Scientist: The target is an exosome protein from Thermoproteus.

Target sequence: MQEPCSVRSIKAVAYCHSTEDCDKVAKALRNVLPGEVHVEKVTGYYGNVITMMYAEAVGCYATTIFANILKSIDNLDFQILLNNINIYKNKLFIRFNKQKALHGVLRLDSGDDVIHVEVRVPRAAANSLIETLVRLRGSGRGSQEKLEGGGGPRR

Starting minibinder: QGPFEGVDFKKLSKEEKKEVKKLAKFFLVDYIIVMGSPDKNDEILFPLVSDDTDDEDMEEAAKIIDKEYEPLLKALAKQ

Predicted complex (target, then binder):
């Protein structure tokens, strides 16, 4: 509530190929962006079909979702994100490994089968994007708890 | 040469722009199926070209498709 709503919307898209289990692709997508998954079959020029799956959130809830995503990636990936910011018309674009997301692990990926994330920000946030990202990732002092969220290894 | 070679995008009618967007979406879908997501161009791929795509993004999509057309055809031939 004290965190300004620095994100206007967040969308995530993954493609389910004809050889894939779309329930698993949907699970991977929900691990990035919780909520309802929308499904659209799209056809190419040569008649091939692929299933586009997407989710979105708007308003201040989108800021919460995005902050949680930023807290979920490790320090190396966060530095890679900061060094390779892909922004266009106040939209920040990030790619996550689709297969790792199925298992709840968010890793940046430049490969050809990824989850695409689009984050729309107001112009003020776009003008100070690095500061905004650092602040969102560090929000709630709970950064230790999020990193330790891997505190799962009691073994 | 790609399917949009020689097109003067600034002279297209509204109806012709709709056709360019439709064709671009068709080719992008085939590209995703065969080649996967390109390592760039998220701004074009990320809602796939549609009627709501502005003219600037339409032109960029067409340029991407023309550039990737020969690789796409080669990949389709191996299907």
């Amino acid at each position: 509530m004290q965190e300004p709503c620095s994100v206007r919307s967040i969308k995530a898209v993954a493609y389910c190929h004809s050889t894939e289990d779309c329930d698993k692709v949907a699970k991977a997508l929900r691990n990035v962006l919780p909520g309802e998954v929308h499904v659209e079959k799209v056809t190419g020029y040569y008649g091939n079909v692929i299933t586009m799956m997407y989710a979105e959130a708007v308003g201040c809830y989108a800021t919460t979702i995005f902050a949680n995503i930023l807290k979920s990636i490790d320090n190396l990936d966060f530095q890679i994100l900061l060094n390779n910011i892909n922004i266009y018309k106040n939209k920040l674009f990030i790619r996550f490994n689709k297969q790792k997301a199925l298992h709840g692990v968010l890793r940046l990926d430049s490969g050809d089968d990824v989850i695409h994330v689009e984050v729309r920000v107001p112009r003020a946030a776009a003008n100070s994007l690095i500061e905004t990202l650092v602040r969102l990732r560090g929000s709630g002092r709970g950064s230790q708890e999020k990193l330790e969220g891997g505190g799962g290894p009691r073994r | 040469q790609g399917p949009f070679e020689g097109v003067d995008f600034k002279k297209l009618s509204k109806e012709e722009k709709k056709e360019v967007k439709k064709l671009a979406k068709f080719f992008l879908v085939d590209y995703i199926i065969v080649m996967g997501s390109p390592d760039k161009n998220d701004e074009i791929l990320f809602p796939l070209v549609s009627d709501d795509t502005d003219d600037e993004d339409m032109e960029e999509a067409a340029k991407i498709i023309d550039k990737e057309y020969e690789p796409l055809l080669k990949a389709l031939a191996k299907q």

All structures and binding effects here are computed predictions rather than experimental results.

In the first trial, what does V29Y do in the binder's first helix?

Colleague: It is predicted to be very harmful. Valine rests against target V42, T43, G44 and I50, whereas the tyrosine variant cannot be placed reliably. The ring is probably too large for that patch, and the starting design remains the baseline.

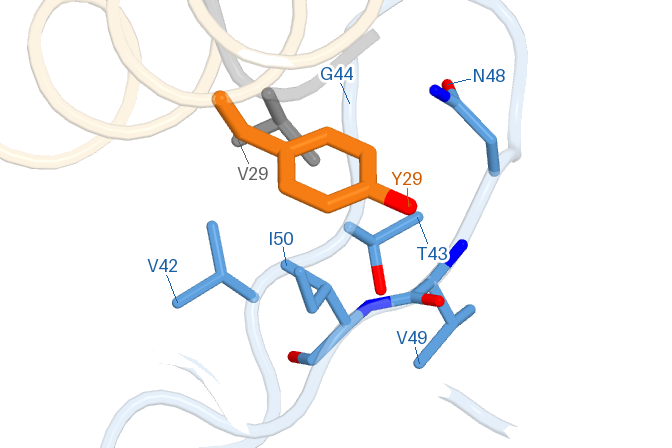
V29Y near target V42, G44 and I50, with the old side chain gray, the new one orange and target residues blue. Throughout, dashed lines are the polar contacts of just the one model drawn; the text follows the consensus of the predictions, so the two can differ.

Scientist: What about L23P, F27V and L76Y together?

Colleague: That combination is predicted to be severely harmful, leaving the pose uncertain. Binder L23 and F27 have no stable target contacts, while L76, in the second helix, meets target Y46. Proline may disrupt the first helix, but no substitution is isolated.

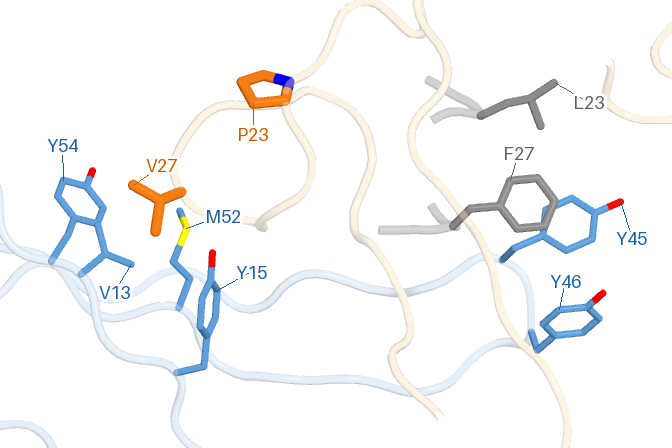
F27V and L23P laid onto the earlier pose, with target Y15, Y45 and Y46.

Scientist: And D30Y, in the first helix?

Colleague: It is predicted to be strongly harmful. The aspartate lies against target G44 and Y45, hydrogen bonding to N48 and to the backbone of Y45 and Y46. Tyrosine gives no dependable pose, plausibly because it cannot replace a compact carboxylate in that network.

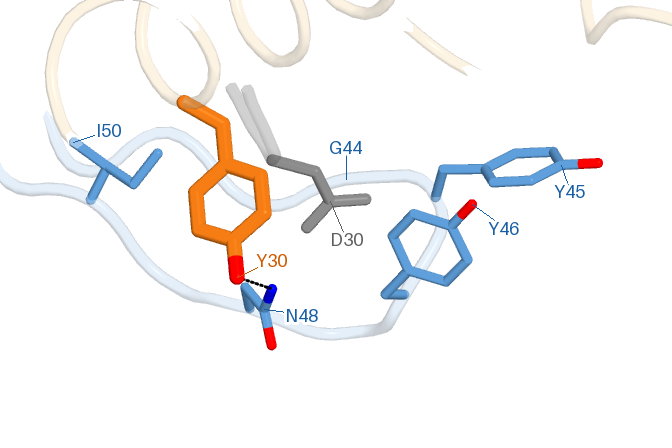
D30Y beside target G44, Y45, Y46 and N48.

Scientist: How does V29I fare?

Colleague: This too is predicted to be very harmful. Isoleucine adds just one carbon, yet no clear binding mode remains. Together with the tyrosine result, that suggests little spare room against target V42, G44 and I50.

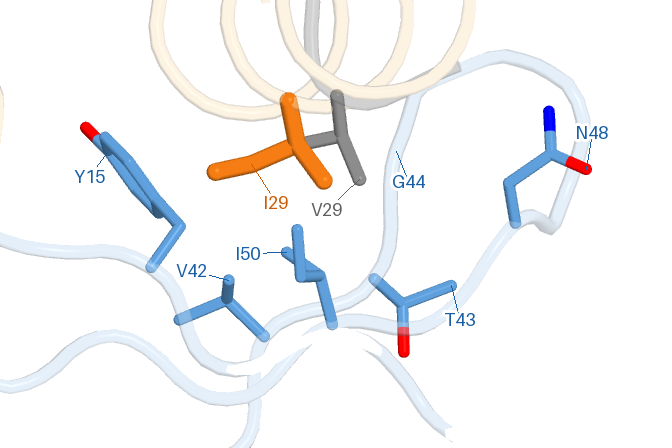
V29I with target V42, T43, G44 and I50.

Scientist: What happens with F26M, in the same helix?

Colleague: It is predicted to be helpful and becomes the baseline. Phenylalanine touches target G44 and Y45, while methionine keeps only G44. Elsewhere, the backbone of binder S37 gains a hydrogen bond to target D112, though binder D52 approaches the like charge of target E56. A flexible side chain may let the helix settle better.

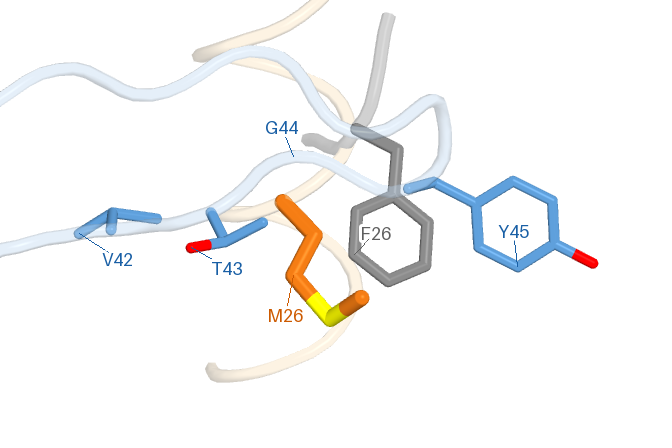
F26M beside target G44 and Y45.

Scientist: What about P47M, in the loop between the helices?

Colleague: The substitution is predicted to be highly harmful. Proline only grazes target K91, so its contacts don't explain why methionine leaves the pose unresolved. Its rigid ring may shape the loop.

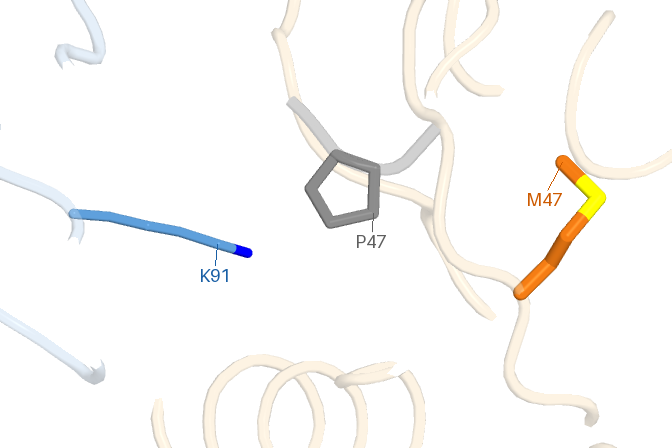
P47M laid onto the earlier pose, with target K91.

Scientist: And D30Y combined with the loop substitution G36N?

Colleague: The pair is predicted to be very harmful, with no trustworthy placement. In the baseline, binder D30 hydrogen bonds to the backbone of target Y45, and binder G36 brushes target D112. D30Y was damaging alone and may suffice here, so the effect of G36N is unknown.

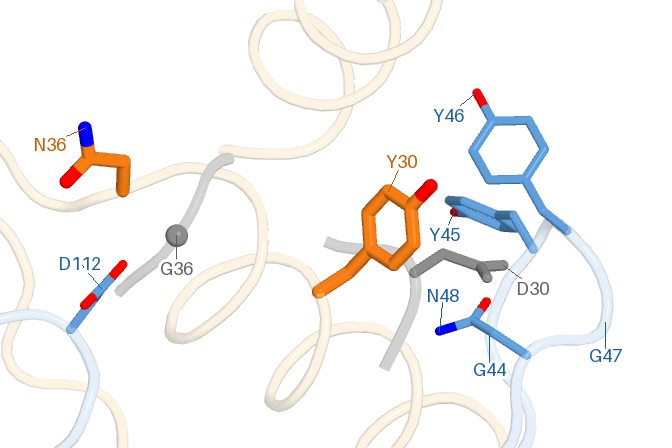
D30Y and G36N with target Y45, Y46, N48 and D112.

Scientist: What comes of I33V in the first helix, with D39A and D42H in the loop?

Colleague: Together they are predicted to be helpful, and all three join the baseline. Valine keeps isoleucine's contacts with target N48 and I50. Binder position 39, previously unengaged, gains a hydrogen bond from its backbone to target R95. Binder position 42 trades a salt bridge with target R95 and contacts with F93 and H116 for packing against target Y15.

Binder F27 and Y69 also engage target Y46, though the bond from binder S37 to target D112 is lost. Removing two negative charges may let the loop rearrange, but the credit cannot be divided.

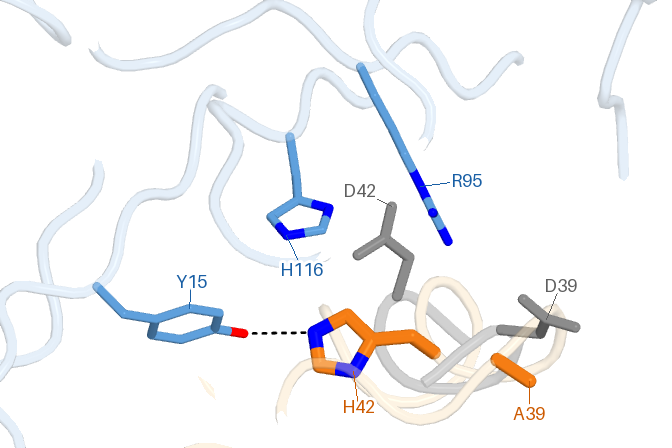
D42H and D39A with target Y15, R95 and H116, the old binder laid onto the new pose.

Scientist: How about K25A, F27V and Q79M?

Colleague: These are predicted to be strongly harmful. In the first helix, K25A removes a salt bridge with target E40 and packing against M52, while F27V keeps target Y45 but loses Y46. At the binder's end, Q79M loses a faint contact with target N48. The pose shifts, and the salt bridge from binder E56 to target K89 disappears. The two shortened side chains seem the likelier causes.

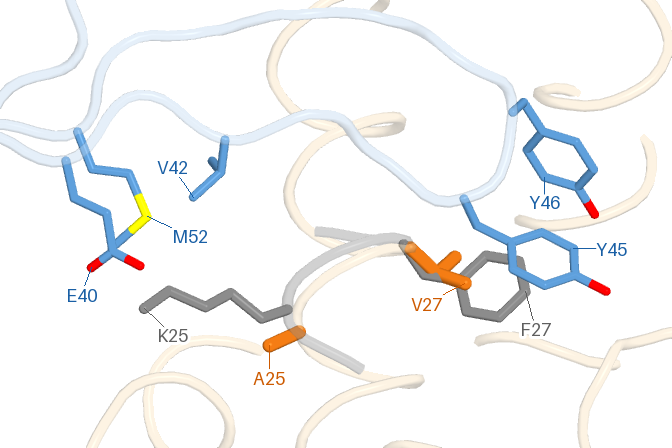
F27V and K25A with target E40, Y45, Y46 and M52.

Scientist: What do Y31M and L45F do?

Colleague: They are predicted to be helpful, and both carry forward. Binder position 31, in the first helix, has no lasting target contact either way. In the loop, phenylalanine reaches target H116, where leucine had no steady partner. Binder S37 and E43 also gain backbone hydrogen bonds to target D112 and N86, respectively. Aromatic packing may steady the loop, although Y31M could contribute.

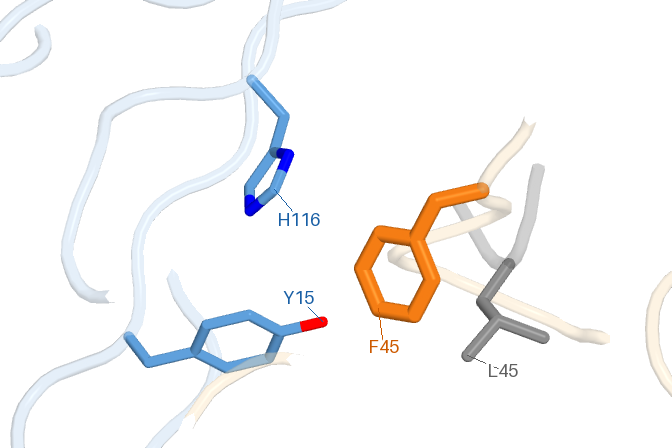
L45F with target Y15 and H116, the old binder laid onto the new pose.

Scientist: And F46M and V49H in the loop, with A62L in the second helix?

Colleague: This trial is predicted to be harmful. Methionine keeps target F93 but exchanges Y88 for E118. Histidine makes new contacts with target V13, M52 and Y54, and binder position 62 stays unengaged. The binder shifts and loses its backbone hydrogen bonds to target R95 and N86, which may outweigh the gains.

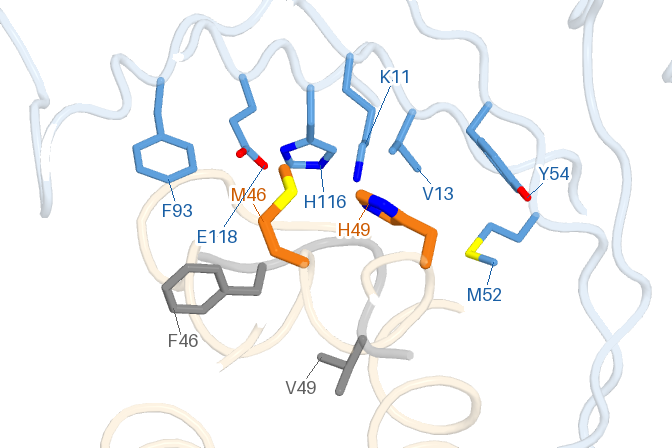
F46M and V49H with target V13, M52, Y54, F93 and E118.

Scientist: What if V49H comes with L23I instead?

Colleague: That pairing is also predicted to be harmful. Binder position 23 touches target Y45 either way, and histidine again reaches target V13, M52 and Y54. However, binder K25 loses target E40 and V42, and binder I32 loses target I50. Fitting a polar ring onto that largely hydrophobic patch may disturb other contacts, though V49H is not tested alone.

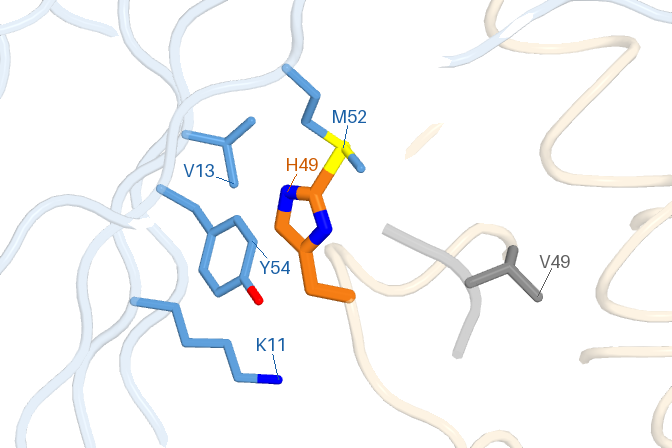
V49H with target V13, M52 and Y54, the old binder laid onto the new pose.

Scientist: How does P47M do alongside A62L?

Colleague: The two are predicted to be harmful. In this baseline, proline nestles against target V13, Y15 and H116, and its backbone hydrogen bonds to Y15. Methionine meets target Y88 instead, suggesting a rearranged loop. Binder position 62 still has no stable contact.

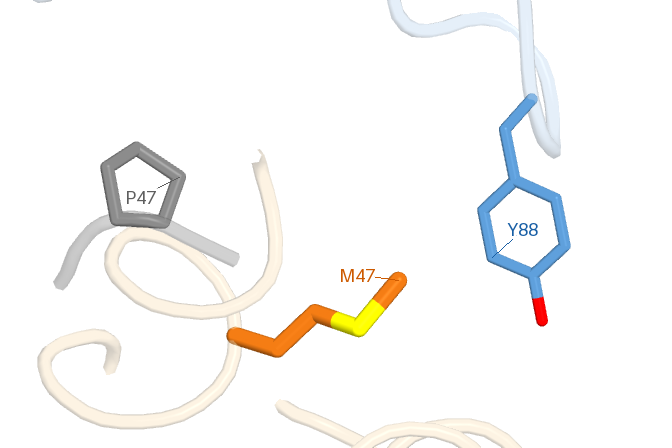
P47M with target Y88, the old binder laid onto the new pose.

Scientist: What about V29L, G36Y and L73R?

Colleague: That set is predicted to be severely harmful, and no reliable pose emerges. In the baseline, binder V29 fits against target V42, G44 and I50, while binder G36 and L73 only skim target D112 and Y46, respectively. Crowding at position 29 would match the earlier trials, but the other substitutions may matter too.

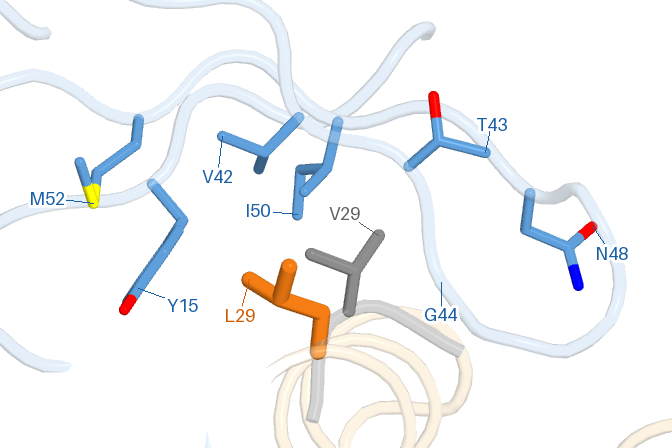
V29L with target V42, G44 and I50.

Scientist: And L73N, in the second helix?

Colleague: It is predicted to be harmful. Both side chains make only glancing contact with target Y46, so the contacts offer no explanation. Asparagine may support the helix less well than leucine.

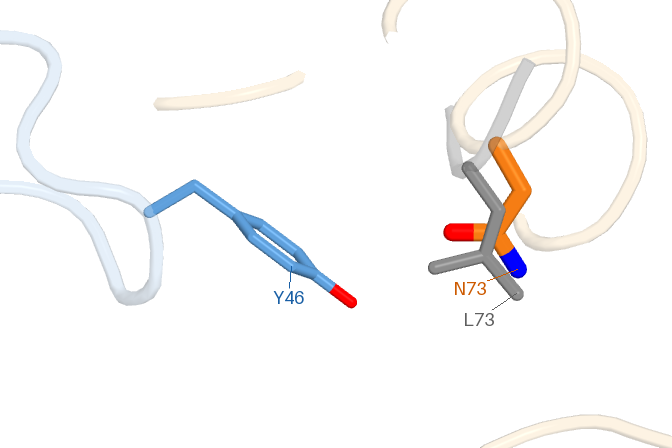
L73N beside target Y46.

Scientist: What does P47M do alone on this baseline?

Colleague: On its own it is predicted to be harmful, so the damage does not require A62L. It again exchanges target V13, Y15 and H116 for Y88. The pose moves, breaking the salt bridge to target E40 and the hydrogen bond to target R95. That fits proline both shaping the loop and supplying contacts.

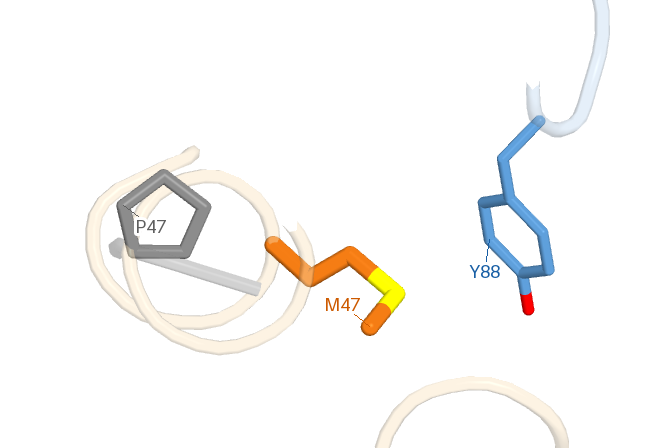
P47M and target Y88, with the old binder laid onto the new pose.

Scientist: Which design is best overall?

Colleague: The one carrying F26M, Y31M, I33V, D39A, D42H and L45F. It is predicted to be far better than the start, with a confidently modelled interface.

Final sequence: QGPFEGVDFKKLSKEEKKEVKKLAKMFLVDMIVVMGSPAKNHEIFFPLVSDDTDDEDMEEAAKIIDKEYEPLLKALAKQ

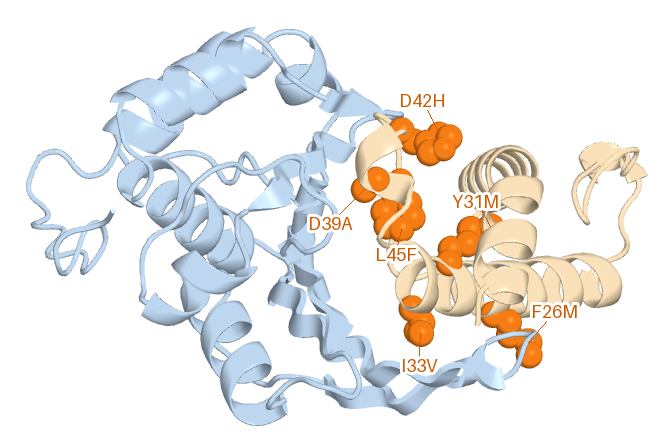
The final complex, with the target pale blue, the binder pale orange and the side chains that differ from the start as orange spheres.

Scientist: So what does this target want from a binder?

Colleague: The predictions favor a helix fitted closely to the target's stretch from V42 to I50. On the binder, that means a compact valine at 29, aspartate at 30 to bond with the target backbone, and methionine over phenylalanine at 26. Binder F27, Y69, L72 and L76 offer aromatic or hydrophobic partners to target Y46. Binder K25, E56 and D57 supply opposite charges to target E40, K89 and K91, respectively.

In the binder's loop, they favor backbone hydrogen bonds from 37, 39 and 43, along with hydrophobic packing: I44 and F46 against target Y88 and F93, binder F45 against target H116, and proline at 47 against target V13 and Y15.

They disfavor enlarging binder V29, or placing tyrosine at 30, methionine at 47 or asparagine at 73. Histidine at 49 and shorter side chains at 25 and 27 also look unfavorable, though that evidence comes only from combined substitutions.